# Fitting a minibinder to an LprI domain

The surface this binder covers is mostly helical, with a short loop running through it. A nonpolar stretch of alanine, methionine and leucine lies in the middle, with acidic side chains toward one edge and basic ones toward another. It belongs to a lysozyme inhibitor LprI N-terminal domain-containing protein from Massilia, and the sequence here may be just one domain of that protein.

Target: MTAFKYGFFLAVSLSCHAVQAAPMQEAAPQAPAAQLSAQDERLIRIQARKDIVDEFISVCGKMYPATRDEMQKPHDAWVQAQKQDLDKAAIVMLTHTSREDAKLATRLLGEEHQKLQGWARNDLGMLRDAPPKASDCLNLANKLDMLPSYPQP

The 67-residue minibinder meets this surface with two helices.

Starting design: SSREENMMKIKFLERMLRNVSEKIEKLIREGSPENIELIEKGREKKKVLRELIEETEDEIKKQDLED

Modelled complex:
Amino acid sequence: MTAFKYGFFLAVSLSCHAVQAAPMQEAAPQAPAAQLSAQDERLIRIQARKDIVDEFISVCGKMYPATRDEMQKPHDAWVQAQKQDLDKAAIVMLTHTSREDAKLATRLLGEEHQKLQGWARNDLGMLRDAPPKASDCLNLANKLDMLPSYPQP
Amino acid sequence: SSREENMMKIKFLERMLRNVSEKIEKLIREGSPENIELIEKGREKKKVLRELIEETEDEIKKQDLED
């Protein structure tokens, strides 16, 4: 019993083989998963952080309806300050469609979630593993401008 | 645990799916012909995200049966 697999083979043009002197080897090959530029990865992280903050603000508004209006202005200002980068991030997210791209973006979202939780604990004094208080919601919203920036590569 | 990691992965994948869907809707409302290729790529990304969600759900089901 034989399974035929029609692979789509690519005639990849030759790679350059500038062989260097023996003591200067190329570093061990990195994993080929580095399909995103440093700039594209930066944009994905910016979008991921916005997504996490948006969910926190939404949860806060459901738990504490009286906080909604007070959180909205600083949240909107924080989003607007990043609008150019968020618009670019939307393009990156739409155009990088492979399974590996989706897995990488998922990993980056997890990393940003952990960073934001650490920031909230260490810089805002929020309790770990306890529901936020209404004051935590307002404090986080009003201190979004204190989050570290993502420098361009 | 592996099960908790998979449940968190589904949460993240669902958030990305929602985000892509919202961006597609915005592009459609803008109505520019330049957006057609982006919308189609976005739909392709949604399909990949749905497939990953299903695979992760199947993995959780398998873990639950092993318990």
């Amino acid at each position: 019993m034989t399974a035929f697999k029609y692979g789509f083979f690519l005639a990849v043009s030759l790679s350059c083989h500038a062989v260097q002197a023996a003591p200067m080897q190329e570093a061990a090959p990195q994993a080929p998963a580095a399909q995103l530029s440093a700039q594209d990865e930066r944009l994905i992280r910016i979008q991921a952080r916005k997504d996490i903050v948006d969910e926190f603000i939404s949860v806060c508004g459901k738990m504490y309806p009286a906080t909604r209006d007070e959180m909205q202005k600083p949240h909107d200002a924080w989003v607007q300050a990043q609008k150019q980068d968020l618009d670019k991030a939307a393009i990156v997210m739409l155009t990088h469609t492979s399974r590996e791209d989706a897995k990488l973006a998922t990993r980056l979202l997890g990393e940003e979630h952990q960073k934001l939780q650490g920031w909230a604990r260490n810089d805002l004094g929020m309790l770990r593993d306890a529901p936020p208080k209404a004051s935590d919601c307002l404090n986080l919203a009003n201190k979004l401008d204190m989050l570290p920036s993502y420098p361009q590569p | 645990s592996s099960r908790e990691e998979n449940m968190m992965k589904i949460k993240f994948l669902e958030r990305m799916l929602r985000n892509v869907s919202e961006k597609i809707e915005k592009l459609i409302r803008e109505g520019s012909p330049e957006n057609i290729e982006l919308i189609e790529k976005g739909r392709e990304k949604k399909k990949v995200l749905r497939e990953l969600i299903e695979e992760t759900e199947d993995e959780i089901k398998k873990q639950d049966l092993e318990d």

Every structure and outcome below is computed, and no binding has been measured. Each mutant is built on the working design, the best one so far, and compared with it.

## The flanks of both helices

The first mutant is L13A, on binder helix 1, where the leucine only grazes target T106. It ranks worse. Alanine makes no lasting contact, and the salt bridge from binder R15 to target E55 disappears, as does the packing of binder L38 against target I91. Some bulk here may help seat the helix.

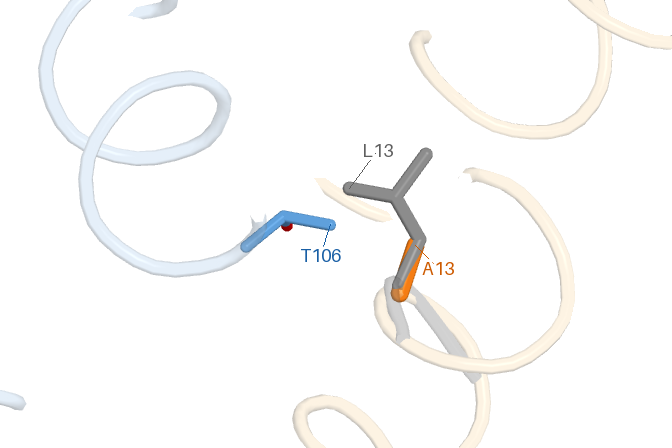
L13A near target T106, with the old binder overlaid on the new pose, the old side chain in gray, the new in orange and target residues in blue. Dashes in these pictures mark polar contacts in a single prediction; the text follows the consensus of the predictions, so the two can differ.

K45H+E55W changes helix 2. Binder K45 hydrogen-bonds to the backbone of target M93 and H96 and rests against M93 and T97, while binder E55 pairs with target R99. The modelled interface deteriorates sharply. The mutant has no reliable placement on the target, so its contacts cannot be read. Two rigid rings replacing flexible, charged side chains may be hard to accommodate, but neither can be singled out.

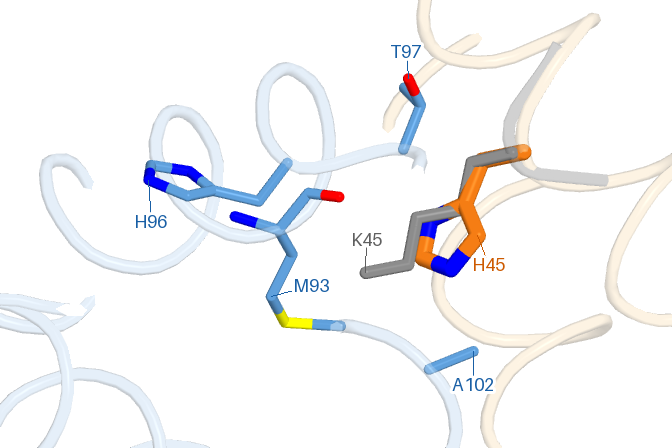
K45H overlaid on the earlier design's pose, with target M93, H96, T97 and A102.

L13V returns to the binder leucine at the edge of target T106. The ranking hardly moves. Valine brushes T106 too, and small gains along helix 1 come with losses elsewhere. Set beside alanine, this suggests that a branched nonpolar side chain supplies enough bulk.

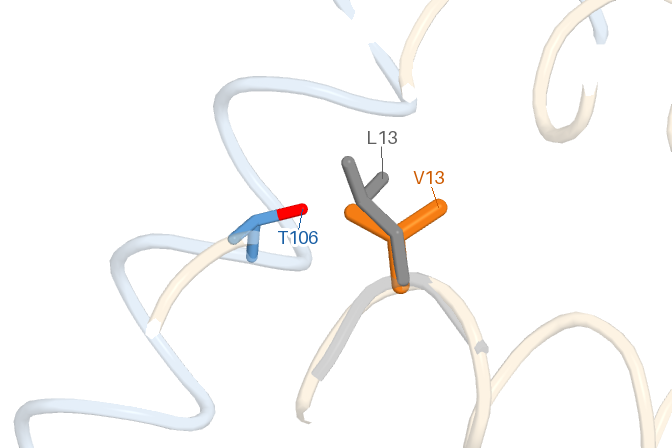
L13V near target T106, with the old binder overlaid on the new pose.

In L27V+E55R, binder L27 starts in faint contact with target L94, and binder E55 in its salt bridge with target R99. The pair is expected to hurt. Valine loses touch with the target, the arginine lands near the positive target residues R99 and K103, and the binder shifts. Charge repulsion is a plausible cause, though the shorter side chain at 27 could contribute.

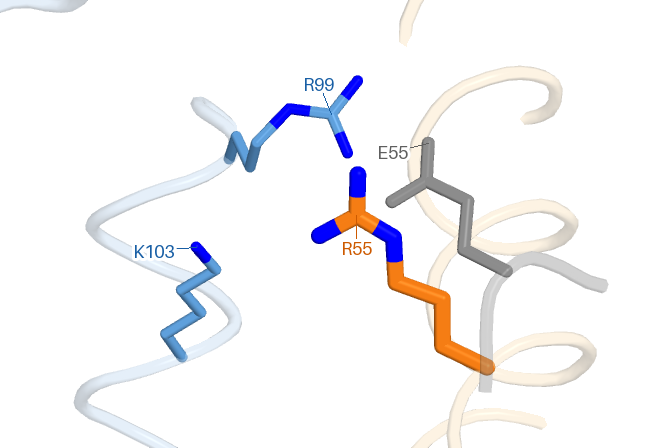
Binder substitution E55R beside target R99 and K103.

## The patch around target L109 and G110

F12H alters a helix 1 ring that lies across target T106, L109, G110 and H113. The modelled interface improves, and F12H enters the working design. Histidine keeps only the L109 and G110 contacts, so extra packing does not explain the gain. A smaller, more polar ring may simply suit this site better.

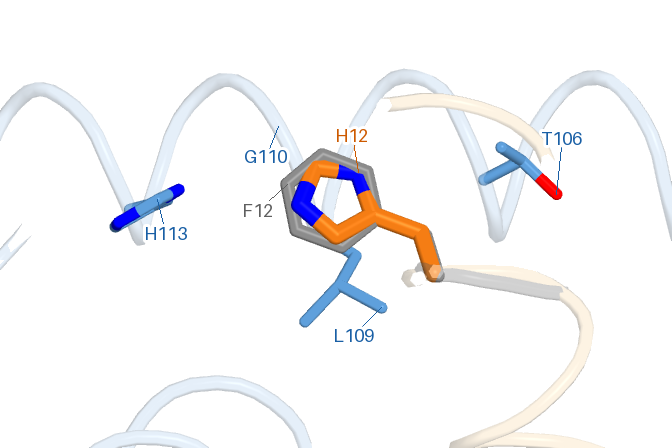
F12H with target T106, L109, G110 and H113, the old binder overlaid on the new pose.

## Along the target loop

Binder E51, on helix 2, only just reaches target R99. The mutant E51Y ranks worse. Tyrosine does pack against the arginine, but it removes a negative charge next to a basic patch, which may cost more than the ring returns.

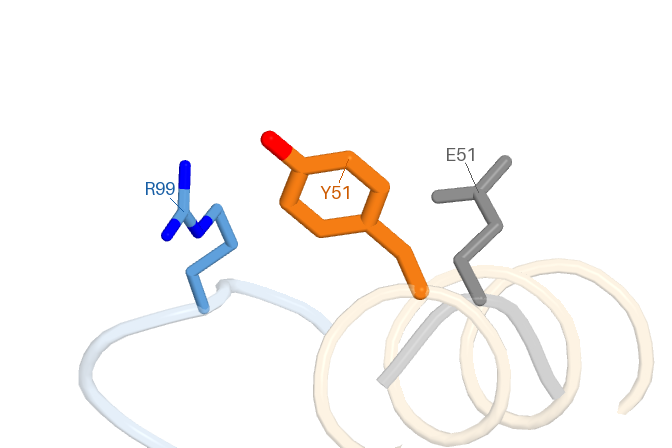
E51Y beside target R99.

E44L replaces a binder glutamate that both touches target T97 and hydrogen-bonds to it. This substitution is expected to hurt. Leucine preserves the packing but cannot form the bond, and the threonine probably prefers a polar neighbor.

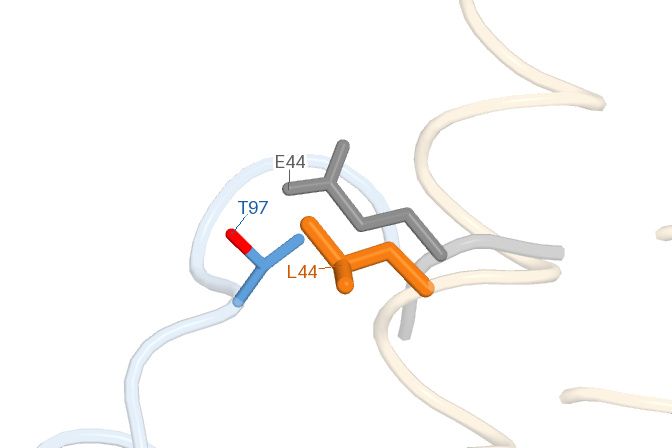
E44L beside target T97.

## The nonpolar middle

Binder N19, on helix 1, rests against target D51 and hydrogen-bonds to it. With N19F the design ranks better, and the substitution is carried forward. The ring leaves D51 and settles against target Q47, A90 and M93. Covering this largely nonpolar surface seems to be worth more than the lost hydrogen bond.

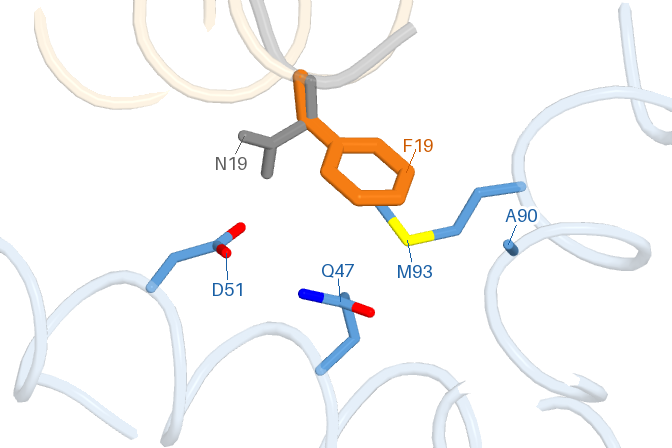
N19F among target Q47, D51, A90 and M93.

One turn along, K23H changes a binder lysine that lies on target A90 and L94. The modelled interface is about as good as before. Histidine covers the same residues, suggesting that the site uses the body of the side chain more than its charge. The working design keeps lysine.

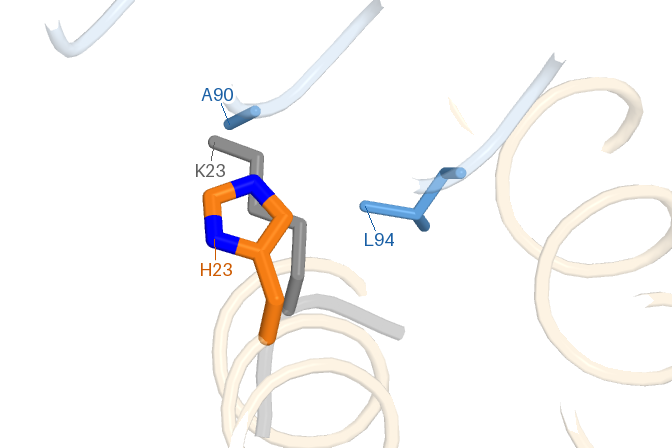
K23H against target A90 and L94.

## From the loop to the basic patch

K45V removes the binder lysine that bonds to the backbone of target M93 and H96 and leans on T97. It makes little difference to the ranking and is not retained. Valine packs against target L94 and T97, while the backbone of binder G42 gains a hydrogen bond to that of L94. These contacts may make up for the lysine's bonds and for the bond that binder E44 loses to T97.

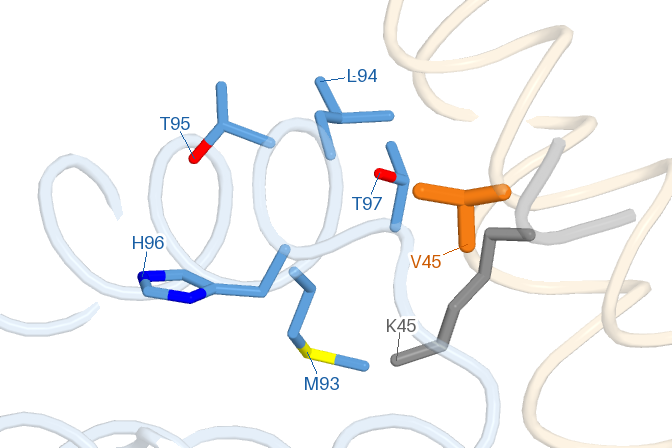
K45V beside target M93, L94, T95, H96 and T97.

Next is L52E, where the binder leucine packs against target K103. Again the ranking holds level, and leucine stays. The glutamate forms salt bridges with target R99 and K103, and binder E51 and E55 gain bridges of their own. Exposed ion pairs compete with water, which may be why so promising a network adds nothing overall.

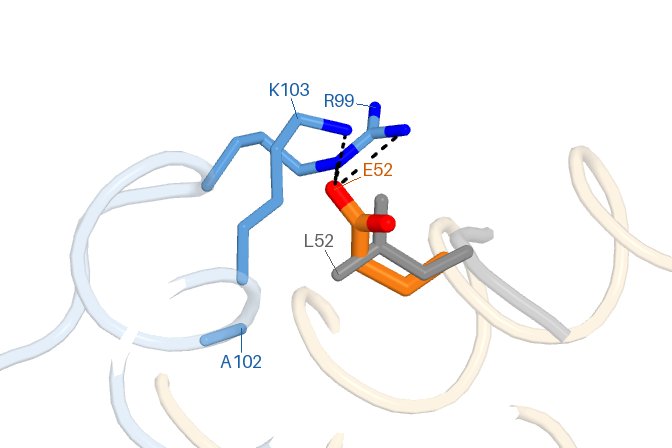
L52E with target R99, A102 and K103.

## Between target M93 and A105

M16T+V48I touches both helices. Binder M16 packs against target M93 and A105, and binder V48 against target R99. The modelled interface deteriorates. Threonine gives up the methionine's contacts for a hydrogen bond to target T106, isoleucine stays on R99, and the binder's hold on target T97 loosens. The short threonine may leave nonpolar surface uncovered, although V48I could share the responsibility.

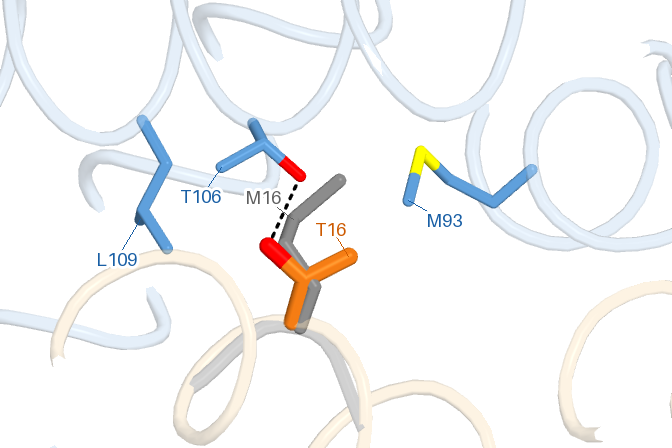
M16T with target M93, T106 and L109, the old binder overlaid on the new pose.

M16Y puts a ring in place of the same methionine between target M93 and A105. It is expected to help, and joins the working design. Tyrosine keeps both contacts, extends to target L109 and hydrogen-bonds to the backbone of M93. It likely fits because the ring fills nonpolar space while the hydroxyl finds a partner.

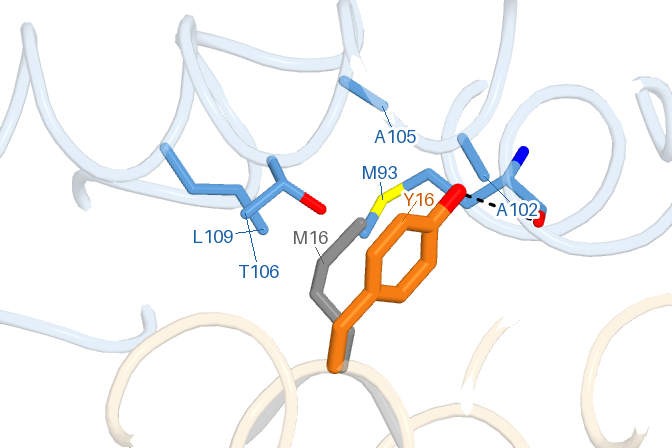
M16Y among target M93, A102, A105, T106 and L109.

## Along the length of helix 1

K9F+K23H replaces two binder lysines: K9, which skims target T106, and K23, now resting on target L94. The mutant ranks better, and both substitutions are kept. F9 packs against target K103 and T106, H23 covers A90 and L94, and binder F19 now reaches L94 too. K23H alone was neutral in an earlier background, which points toward the new ring at 9, but K9F is never tested alone and the two may cooperate.

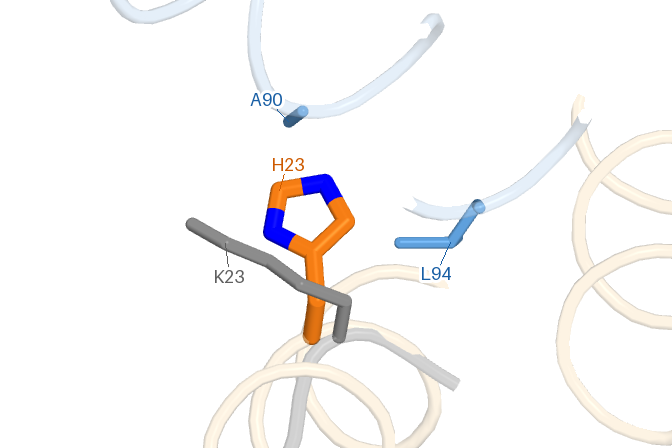
K23H, from the K9F+K23H mutant, against target A90 and L94.

F19Y+E55D makes two conservative changes. Binder F19 contacts target Q47, A90, M93 and L94, and binder E55 still pairs with target R99. The ranking is essentially unchanged, so neither is adopted. Aspartate preserves the salt bridge, while tyrosine keeps Q47 and M93 but loses A90 and L94. An aromatic ring and a negative charge may be the main things these positions need.

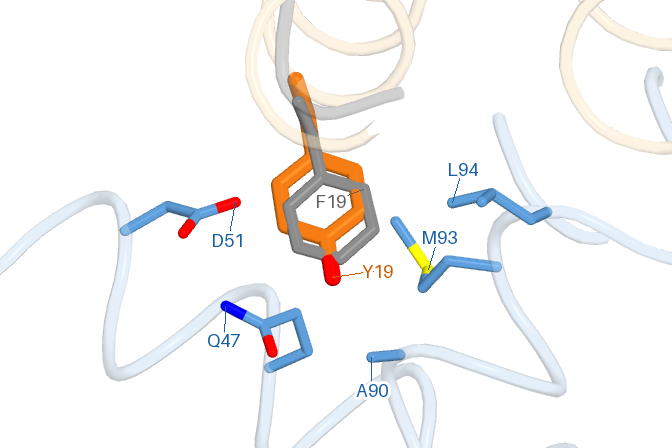
F19Y with target Q47, D51, A90, M93 and L94.

E4G sits near the binder's N-terminus, where the glutamate has no persistent target contact. It is expected neither to help nor to hurt, and is left out. Glycine makes no steady contact either. Although it tends to loosen helices, that probably matters little so near the chain's end.

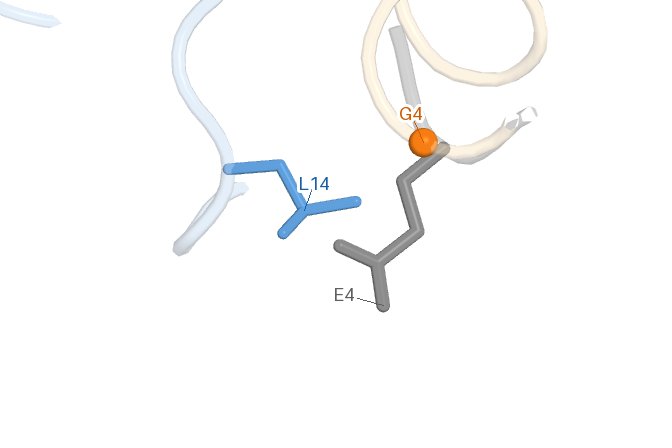
E4G with target L14.

## What this surface wants

The best design combines K9F+F12H+M16Y+N19F+K23H. It ranks far better than the start, and its interface is predicted with confidence.

Final design: SSREENMMFIKHLERYLRFVSEHIEKLIREGSPENIELIEKGREKKKVLRELIEETEDEIKKQDLED

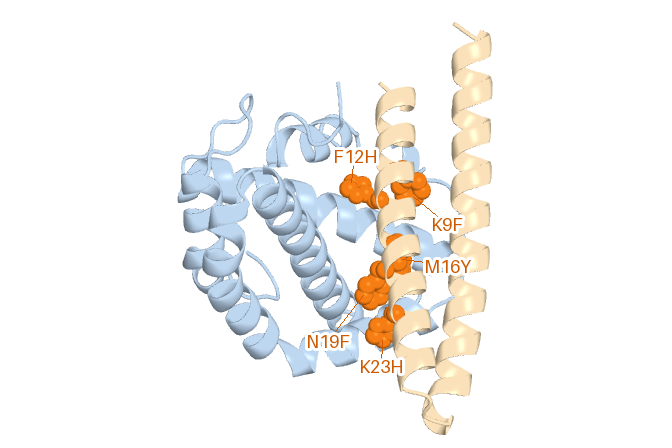
The final complex, with the target in pale blue, the binder in pale orange and side chains that differ from the start as orange spheres.

The predictions favor a row of rings along helix 1. At its center, binder F19 covers target Q47, A90, M93 and L94, and binder Y16 spans M93, A105 and L109 while bonding to the target backbone. Histidine suits position 12, by target G110 and H113. Binder F9, on target K103 and T106, is favored together with H23 on A90 and L94. Position 13 needs modest bulk, either leucine or valine, and binder R15 and R18 supply positive charge opposite target E55.

On helix 2, the predictions favor keeping acidic residues: binder E44 for its hydrogen bond to target T97, and E51 and either glutamate or aspartate at 55 facing the basic patch around target R99. Position 45 accepts lysine or valine, and position 52 leucine or glutamate, with no computed gain from the extra salt bridges.

The changes to avoid, on these predictions, are alanine at binder position 13, leucine at 44 and tyrosine at 51. Threonine at 16, histidine at 45 and arginine or tryptophan at 55 also deserve caution, though each appears only alongside a second substitution.